Target, serine and arginine rich splicing factor 11: MNCTTNVVQVTNVSPSTTSEQMRMLFGFLGTIEELKLFPPDESPLPVTSRVCFVKFQESESVGVSQHLTNTVFVDRALIVVPFAEEGKSRAPSLMAESGPLPANRGL

Starting binder, a nanobody of 125 residues: QVQLQESGGGLVQPGGSLRLSCAASGLTSTILIMGWFRQAPGKEREFVAMILSGSGYTDYADSVKGRFTISRDNGKNTVYLQMDSLKPEDTAVYYCAALSTTRLGDLEDEPGISWGQGTQVTVSS

The site on the target spanned helical residues (Gln21, Met24, Leu25, Phe28, Leu29, Val64, His67, Leu68), a strand (Thr71 to Phe73) and loops (Ser16, Val74, Asp75, Ala103 to Arg105, Leu107). Numbering runs sequentially along each chain, without an antibody scheme. However plausible they look, all structures and binding effects here were computed, not measured.

The starting nanobody, which could not be placed reliably on the target, served as the first lead.

## Round 1: Y57S

Y57S replaced the binder's Tyr57, a CDR2 aromatic with no assignable contacts, with a small polar residue. The change probably impaired binding, according to the prediction. The variant's position was also uncertain, so no contact could explain the loss.

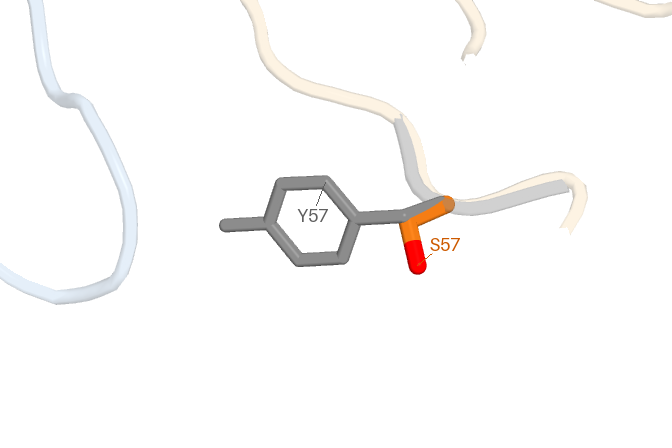
Y57S, with the old binder overlaid on the new pose and no target residue near enough to draw; close-ups show old side chains in gray, new ones in orange and target residues in blue. Only one of the repeated predictions is pictured each time, with dashes for its possible hydrogen bonds; the text follows the consensus of the predictions, so the two can differ.

## Round 2: D59Q and T102F

D59Q removed a negative charge from CDR2, and T102F added an aromatic ring to CDR3. Neither original residue had known partners. In the model, the pair seemed to hurt binding. No dependable pose emerged, and the two effects could not be separated.

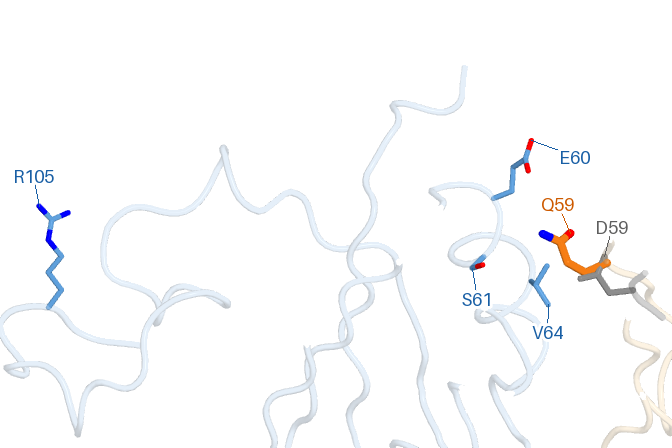
D59Q with the target's Glu60, Ser61, Val64 and Arg105.

## Round 3: I33K and D59T

I33K put a positive charge in CDR1, while D59T neutralized Asp59, both at positions with unresolved contacts. Together they made for a worse predicted binder. The placement remained uncertain, and neither change could be singled out.

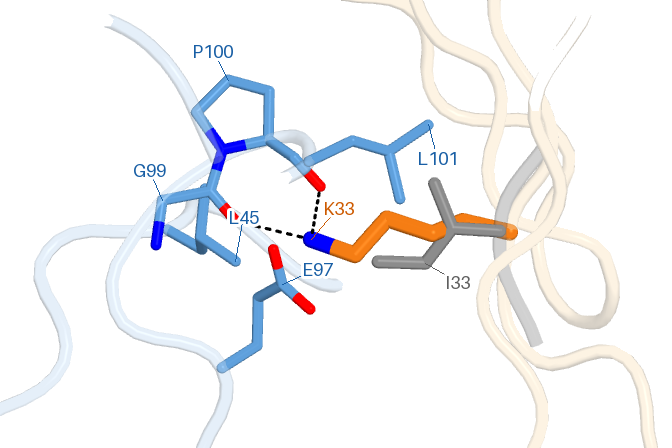
I33K, with the old binder overlaid on the new pose, near the target's Leu45, Glu97, Pro100 and Leu101.

## Round 4: I113S

I113S made a hydrophobic CDR3 residue, still without known partners, small and polar. The variant was predicted to perform worse than the current lead. Lost hydrophobic surface was a possible cause, but there was no trustworthy pose to check it against.

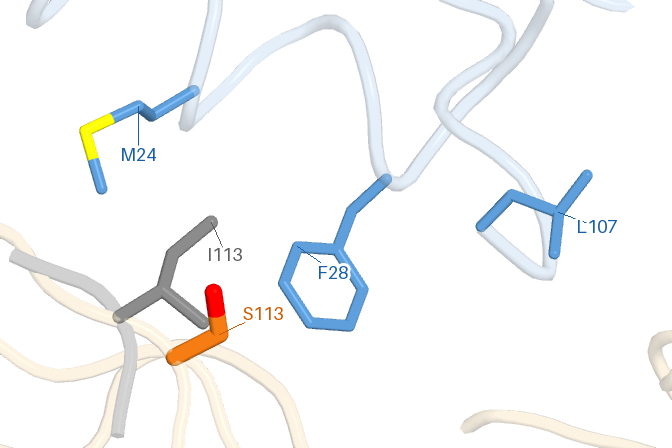
I113S with the target's Met24, Phe28 and Leu107.

## Round 5: L99V

L99V shortened Leu99 in CDR3, whose contacts were likewise unknown. Predicted affinity went down. Valine branches closer to the backbone and reaches less far, though the unsettled pose left it unclear whether that mattered.

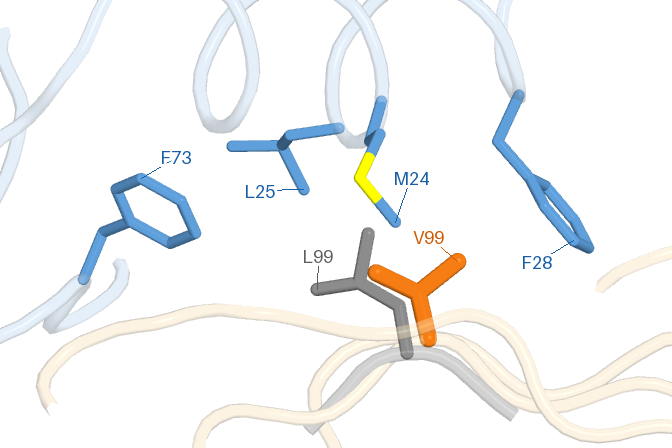
L99V with the target's Met24, Leu25, Phe28 and Phe73.

## Round 6: P111V

P111V replaced a CDR3 proline that had no defined contacts. The change probably improved binding greatly, by the prediction, and the variant became the current lead.

The nanobody now had a well-defined pose, with Val111 resting against the target's Gln21, Met24 and Phe73. Valine may have fitted this largely nonpolar patch better, and removing the proline ring may also have let the loop adopt a more suitable shape.

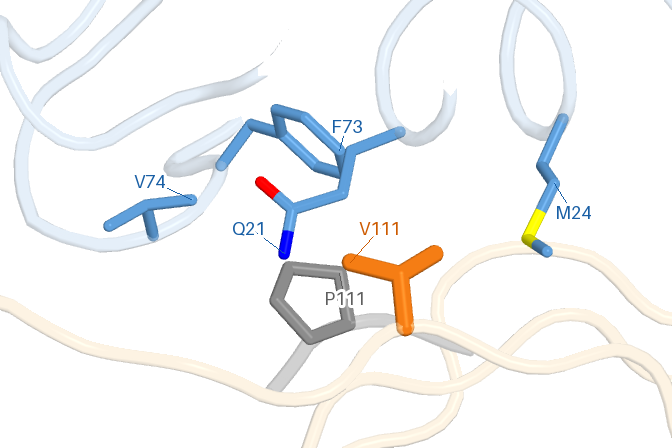
P111V with the target's Gln21, Met24, Phe73 and Val74.

## Round 7: L99W

In the current lead, Leu99 lay against the target's helical Met24, Leu25 and Phe28. L99W put a much larger side chain there, and it seemed to hurt modelled binding badly.

The nanobody moved to a different pose, in which Trp99 met the target's Lys36, Phe38 and Phe53. The indole ring was probably too bulky for the space that leucine had filled.

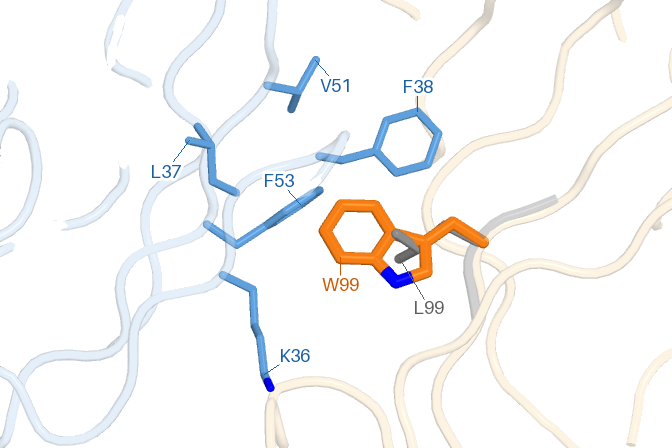
L99W, with the old binder overlaid on the new pose, near the target's Lys36, Phe38 and Phe53.

## Round 8: Y57G

Y57G removed the side chain of Tyr57, which covered the target's Val64 and His67. This made for a far worse predicted binder, and the pose became uncertain again. Since serine had also fared poorly here, the broad aromatic ring probably supplied packing that small residues could not.

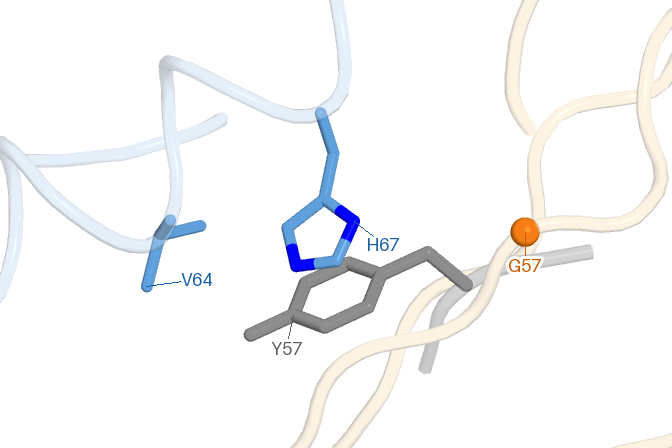
Y57G with the target's Val64 and His67.

## Round 9: D109Y

Asp109 in CDR3 made a backbone hydrogen bond with the target's Gln21 and touched its Val74. The D109Y variant was predicted to perform better than the current lead, and took its place.

Tyr109 kept both contacts and also reached the target's Asp75. The ring probably covered more of this loop, and removing a negative charge near Asp75 may have eased repulsion.

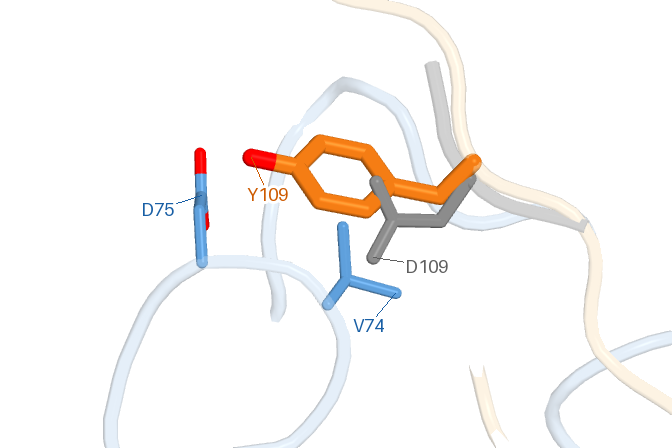
D109Y with the target's Val74 and Asp75.

## Round 10: L52N

L52N put a polar amide in place of CDR2's Leu52, which sat against the target's His67 and Leu68. Predicted affinity went down sharply, and the binder could no longer be placed with confidence. Asparagine is close to leucine in size, so the loss of hydrophobic character was the likely cause.

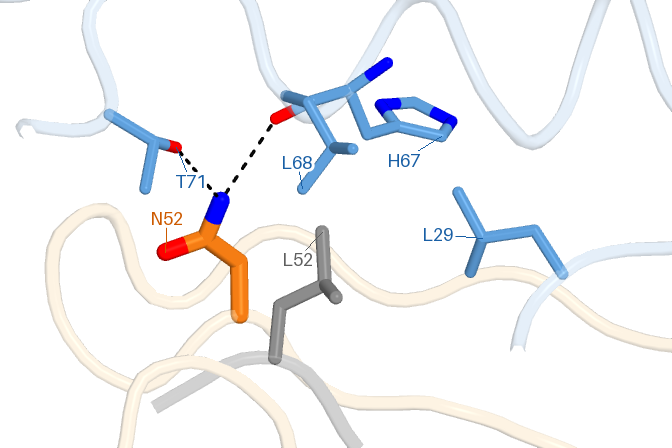
L52N with the target's Leu29, His67, Leu68 and Thr71.

## Round 11: D59E

Asp59 formed a salt bridge with the target's Arg105. D59E kept the charge and added one methylene group. In the model, it probably impaired binding severely.

Glu59 touched the target's Val64 but made no salt bridge. Two framework contacts also disappeared: Phe37 with the target's Arg105, and Arg45's backbone hydrogen bond with its Asn104. The bridge apparently depended on length as well as charge, and may have held that target loop against the framework.

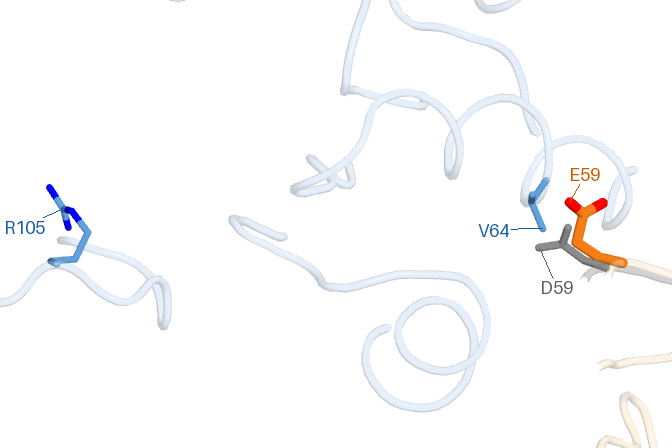
D59E with the target's Val64 and Arg105.

## Round 12: I113A

Ile113 only grazed the target's Met24, Phe28, Gly106 and Leu107. I113A trimmed it to a methyl group, which seemed to hurt predicted binding.

Ala113 still packed against the target's Leu107, so the contacts offered no clear explanation. Taken with the serine result, the outcome suggested that a larger hydrophobic residue was useful here, perhaps in supporting CDR3.

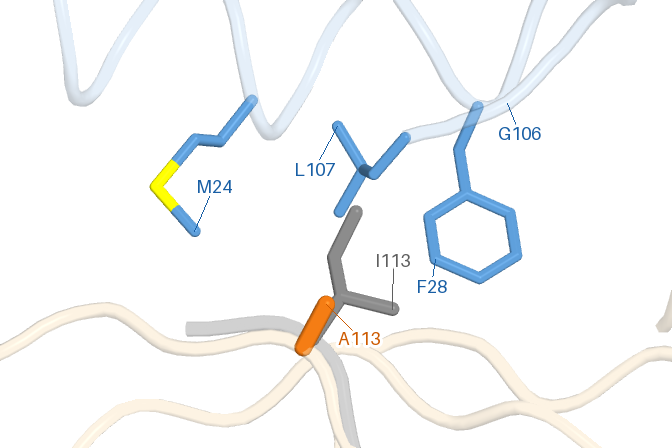
I113A with the target's Met24, Phe28, Gly106 and Leu107.

## Round 13: T101Q and L107R

T101Q and L107R altered two CDR3 residues. Thr101 lay against the target's Phe73, while the binder's Leu107 brushed the target's Ser16. The pair made for a better predicted binder, and both changes entered the current lead.

Gln101 kept the Phe73 contact and hydrogen-bonded to the backbone of the target's Val74, while Arg107 made a backbone hydrogen bond with Ser16. Elsewhere, the binder's Met50 gained contact with the target's Phe28, and its Phe37 lost contact with Arg105. The new hydrogen bonds plausibly helped, but neither change was tested alone.

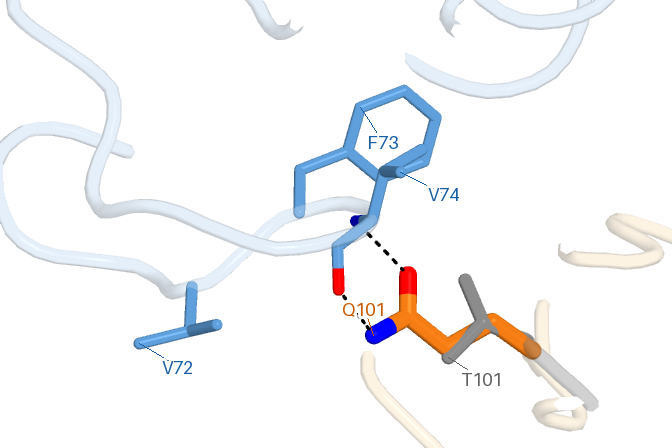
T101Q with the target's Val72, Phe73 and Val74.

## Round 14: L52T

L52T placed a shorter, partly polar residue where Leu52 met the target's His67 and Leu68. The variant was predicted to perform worse than the current lead.

Thr52 made only glancing contact with Leu68, and the binder's Met50 lost the target's Leu29. As with asparagine, the likely problem was too little nonpolar surface against this helix.

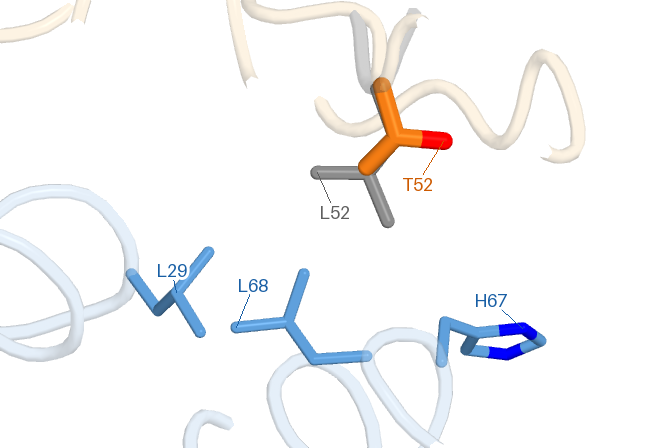
L52T with the target's Leu29, His67 and Leu68.

## Round 15: Q101T and V111P

Q101T and V111P restored two starting residues. Gln101 had contacted the target's Phe73 and the Val74 backbone, and Val111 its Gln21, Met24 and Phe73. Predicted affinity went down.

Thr101 kept Phe73 but lacked the hydrogen bond, and Pro111 touched Gln21, Phe73 and Val74 but not Met24. The binder's Leu32 gained the target's Thr71, while Arg107 and Tyr109 lost their backbone hydrogen bonds. This suggested a shift in CDR3, although neither reversal could be held solely responsible.

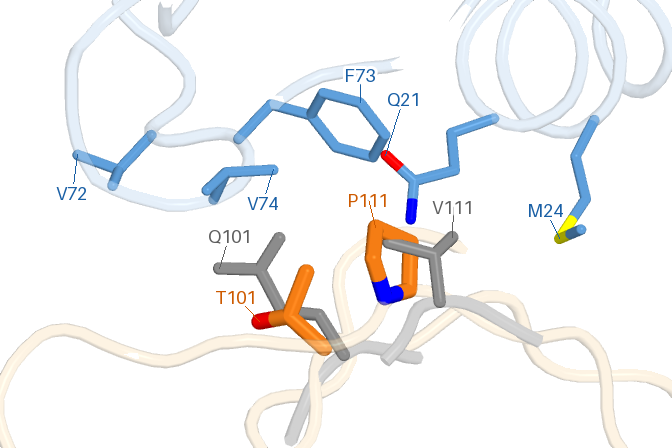
V111P and Q101T with the target's Gln21, Met24, Val72, Phe73 and Val74.

## Round 16: L99M and V111I

L99M and V111I were conservative hydrophobic changes. Leu99 touched the target's Met24, Leu25 and Phe28, and Val111 its Gln21, Met24 and Phe73. By the prediction, the pair probably impaired binding.

Met99 kept all of leucine's partners, but Ile111 lost Met24. The target's Phe28 gained contact with the binder's Ile113 and lost it with Met50, and the binder's Trp115 lost the target's Leu107. Small differences in shape may have disturbed the surrounding packing, with either change or both responsible.

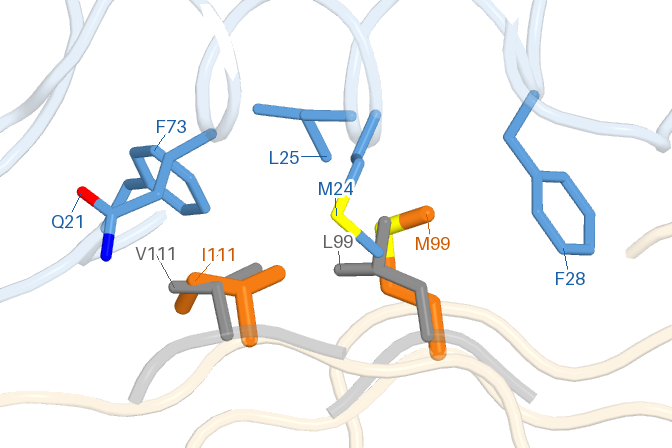
L99M and V111I with the target's Gln21, Met24, Leu25, Phe28 and Phe73.

## Round 17: G112Q

G112Q added a polar side chain to Gly112 in CDR3, which lay just within reach of the target's Met24. It seemed not to matter for predicted binding, and the current lead was kept.

Gln112 made the same marginal contact, while the binder's Ile113 lost the target's Leu107. The new side chain apparently found room but no useful partner.

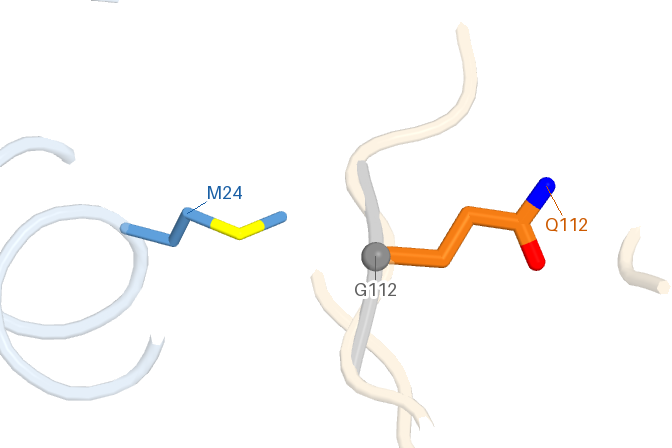
G112Q with the target's Met24.

## Round 18: L99G

L99G removed the side chain that met the target's Met24, Leu25 and Phe28. This made for a far worse predicted binder.

Gly99 only skimmed Met24 and Phe28, and the binder's Met50 lost Phe28. New contacts from the binder's Leu32 to Leu25 and from Ile113 to Phe28 did not compensate. Glycine probably left a hollow and loosened the loop. With valine and tryptophan also faring worse, this position appeared to need leucine's particular size and shape.

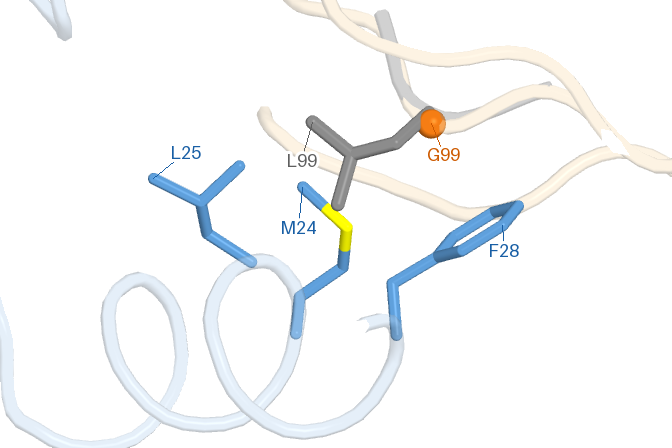
L99G with the target's Met24, Leu25 and Phe28.

## The resulting design

The best design came from round 13 and carried T101Q, L107R, D109Y and P111V, all in CDR3. It had a confidently modelled interface and was predicted to bind far better than the starting nanobody.

Final sequence: QVQLQESGGGLVQPGGSLRLSCAASGLTSTILIMGWFRQAPGKEREFVAMILSGSGYTDYADSVKGRFTISRDNGKNTVYLQMDSLKPEDTAVYYCAALSQTRLGDREYEVGISWGQGTQVTVSS

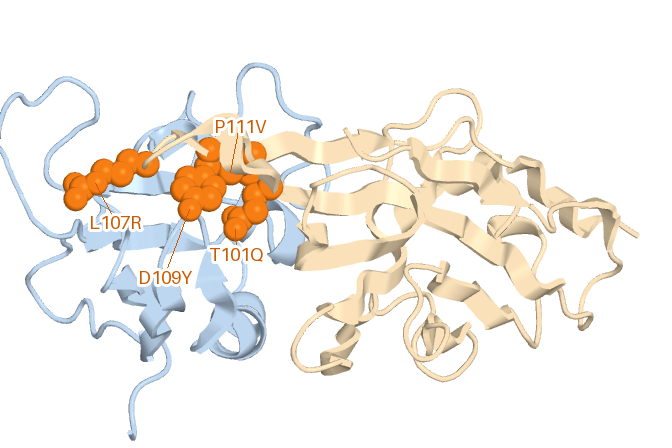
The whole final complex, with the target in pale blue, the binder in pale orange and side chains that differ from the start as orange spheres.

## What the target favored

The predictions favored closely fitted hydrophobic side chains over the target's Met24, Leu25, Phe28 and Phe73. The binder's Leu99 and Val111 were central, with Leu32, Ile33, Phe37, Met50 and Ala97 packing around them. A second patch, at the target's Val64, His67 and Leu68, favored leucine at binder position 52 and an aromatic ring at 57.

Around these patches, the models favored the short, acidic Asp59 opposite the target's Arg105, and Tyr109 over its Val74 and Asp75. Gln101 and Arg107 were favored as a pair, making hydrogen bonds with the target's Val74 and Ser16. The binder's Ile113 and Trp115 lay against the target's Leu107, and framework residues 45 to 47 met its Asn104 and Arg105.

The predictions argued against shrinking binder positions 57, 99 or 113, a bulky ring at 99, polar residues at 52, a longer acid at 59 and proline at 111. Position 112 tolerated glutamine without benefit. Matching the general chemistry was not enough, since the modelled interface also depended on side-chain length and shape.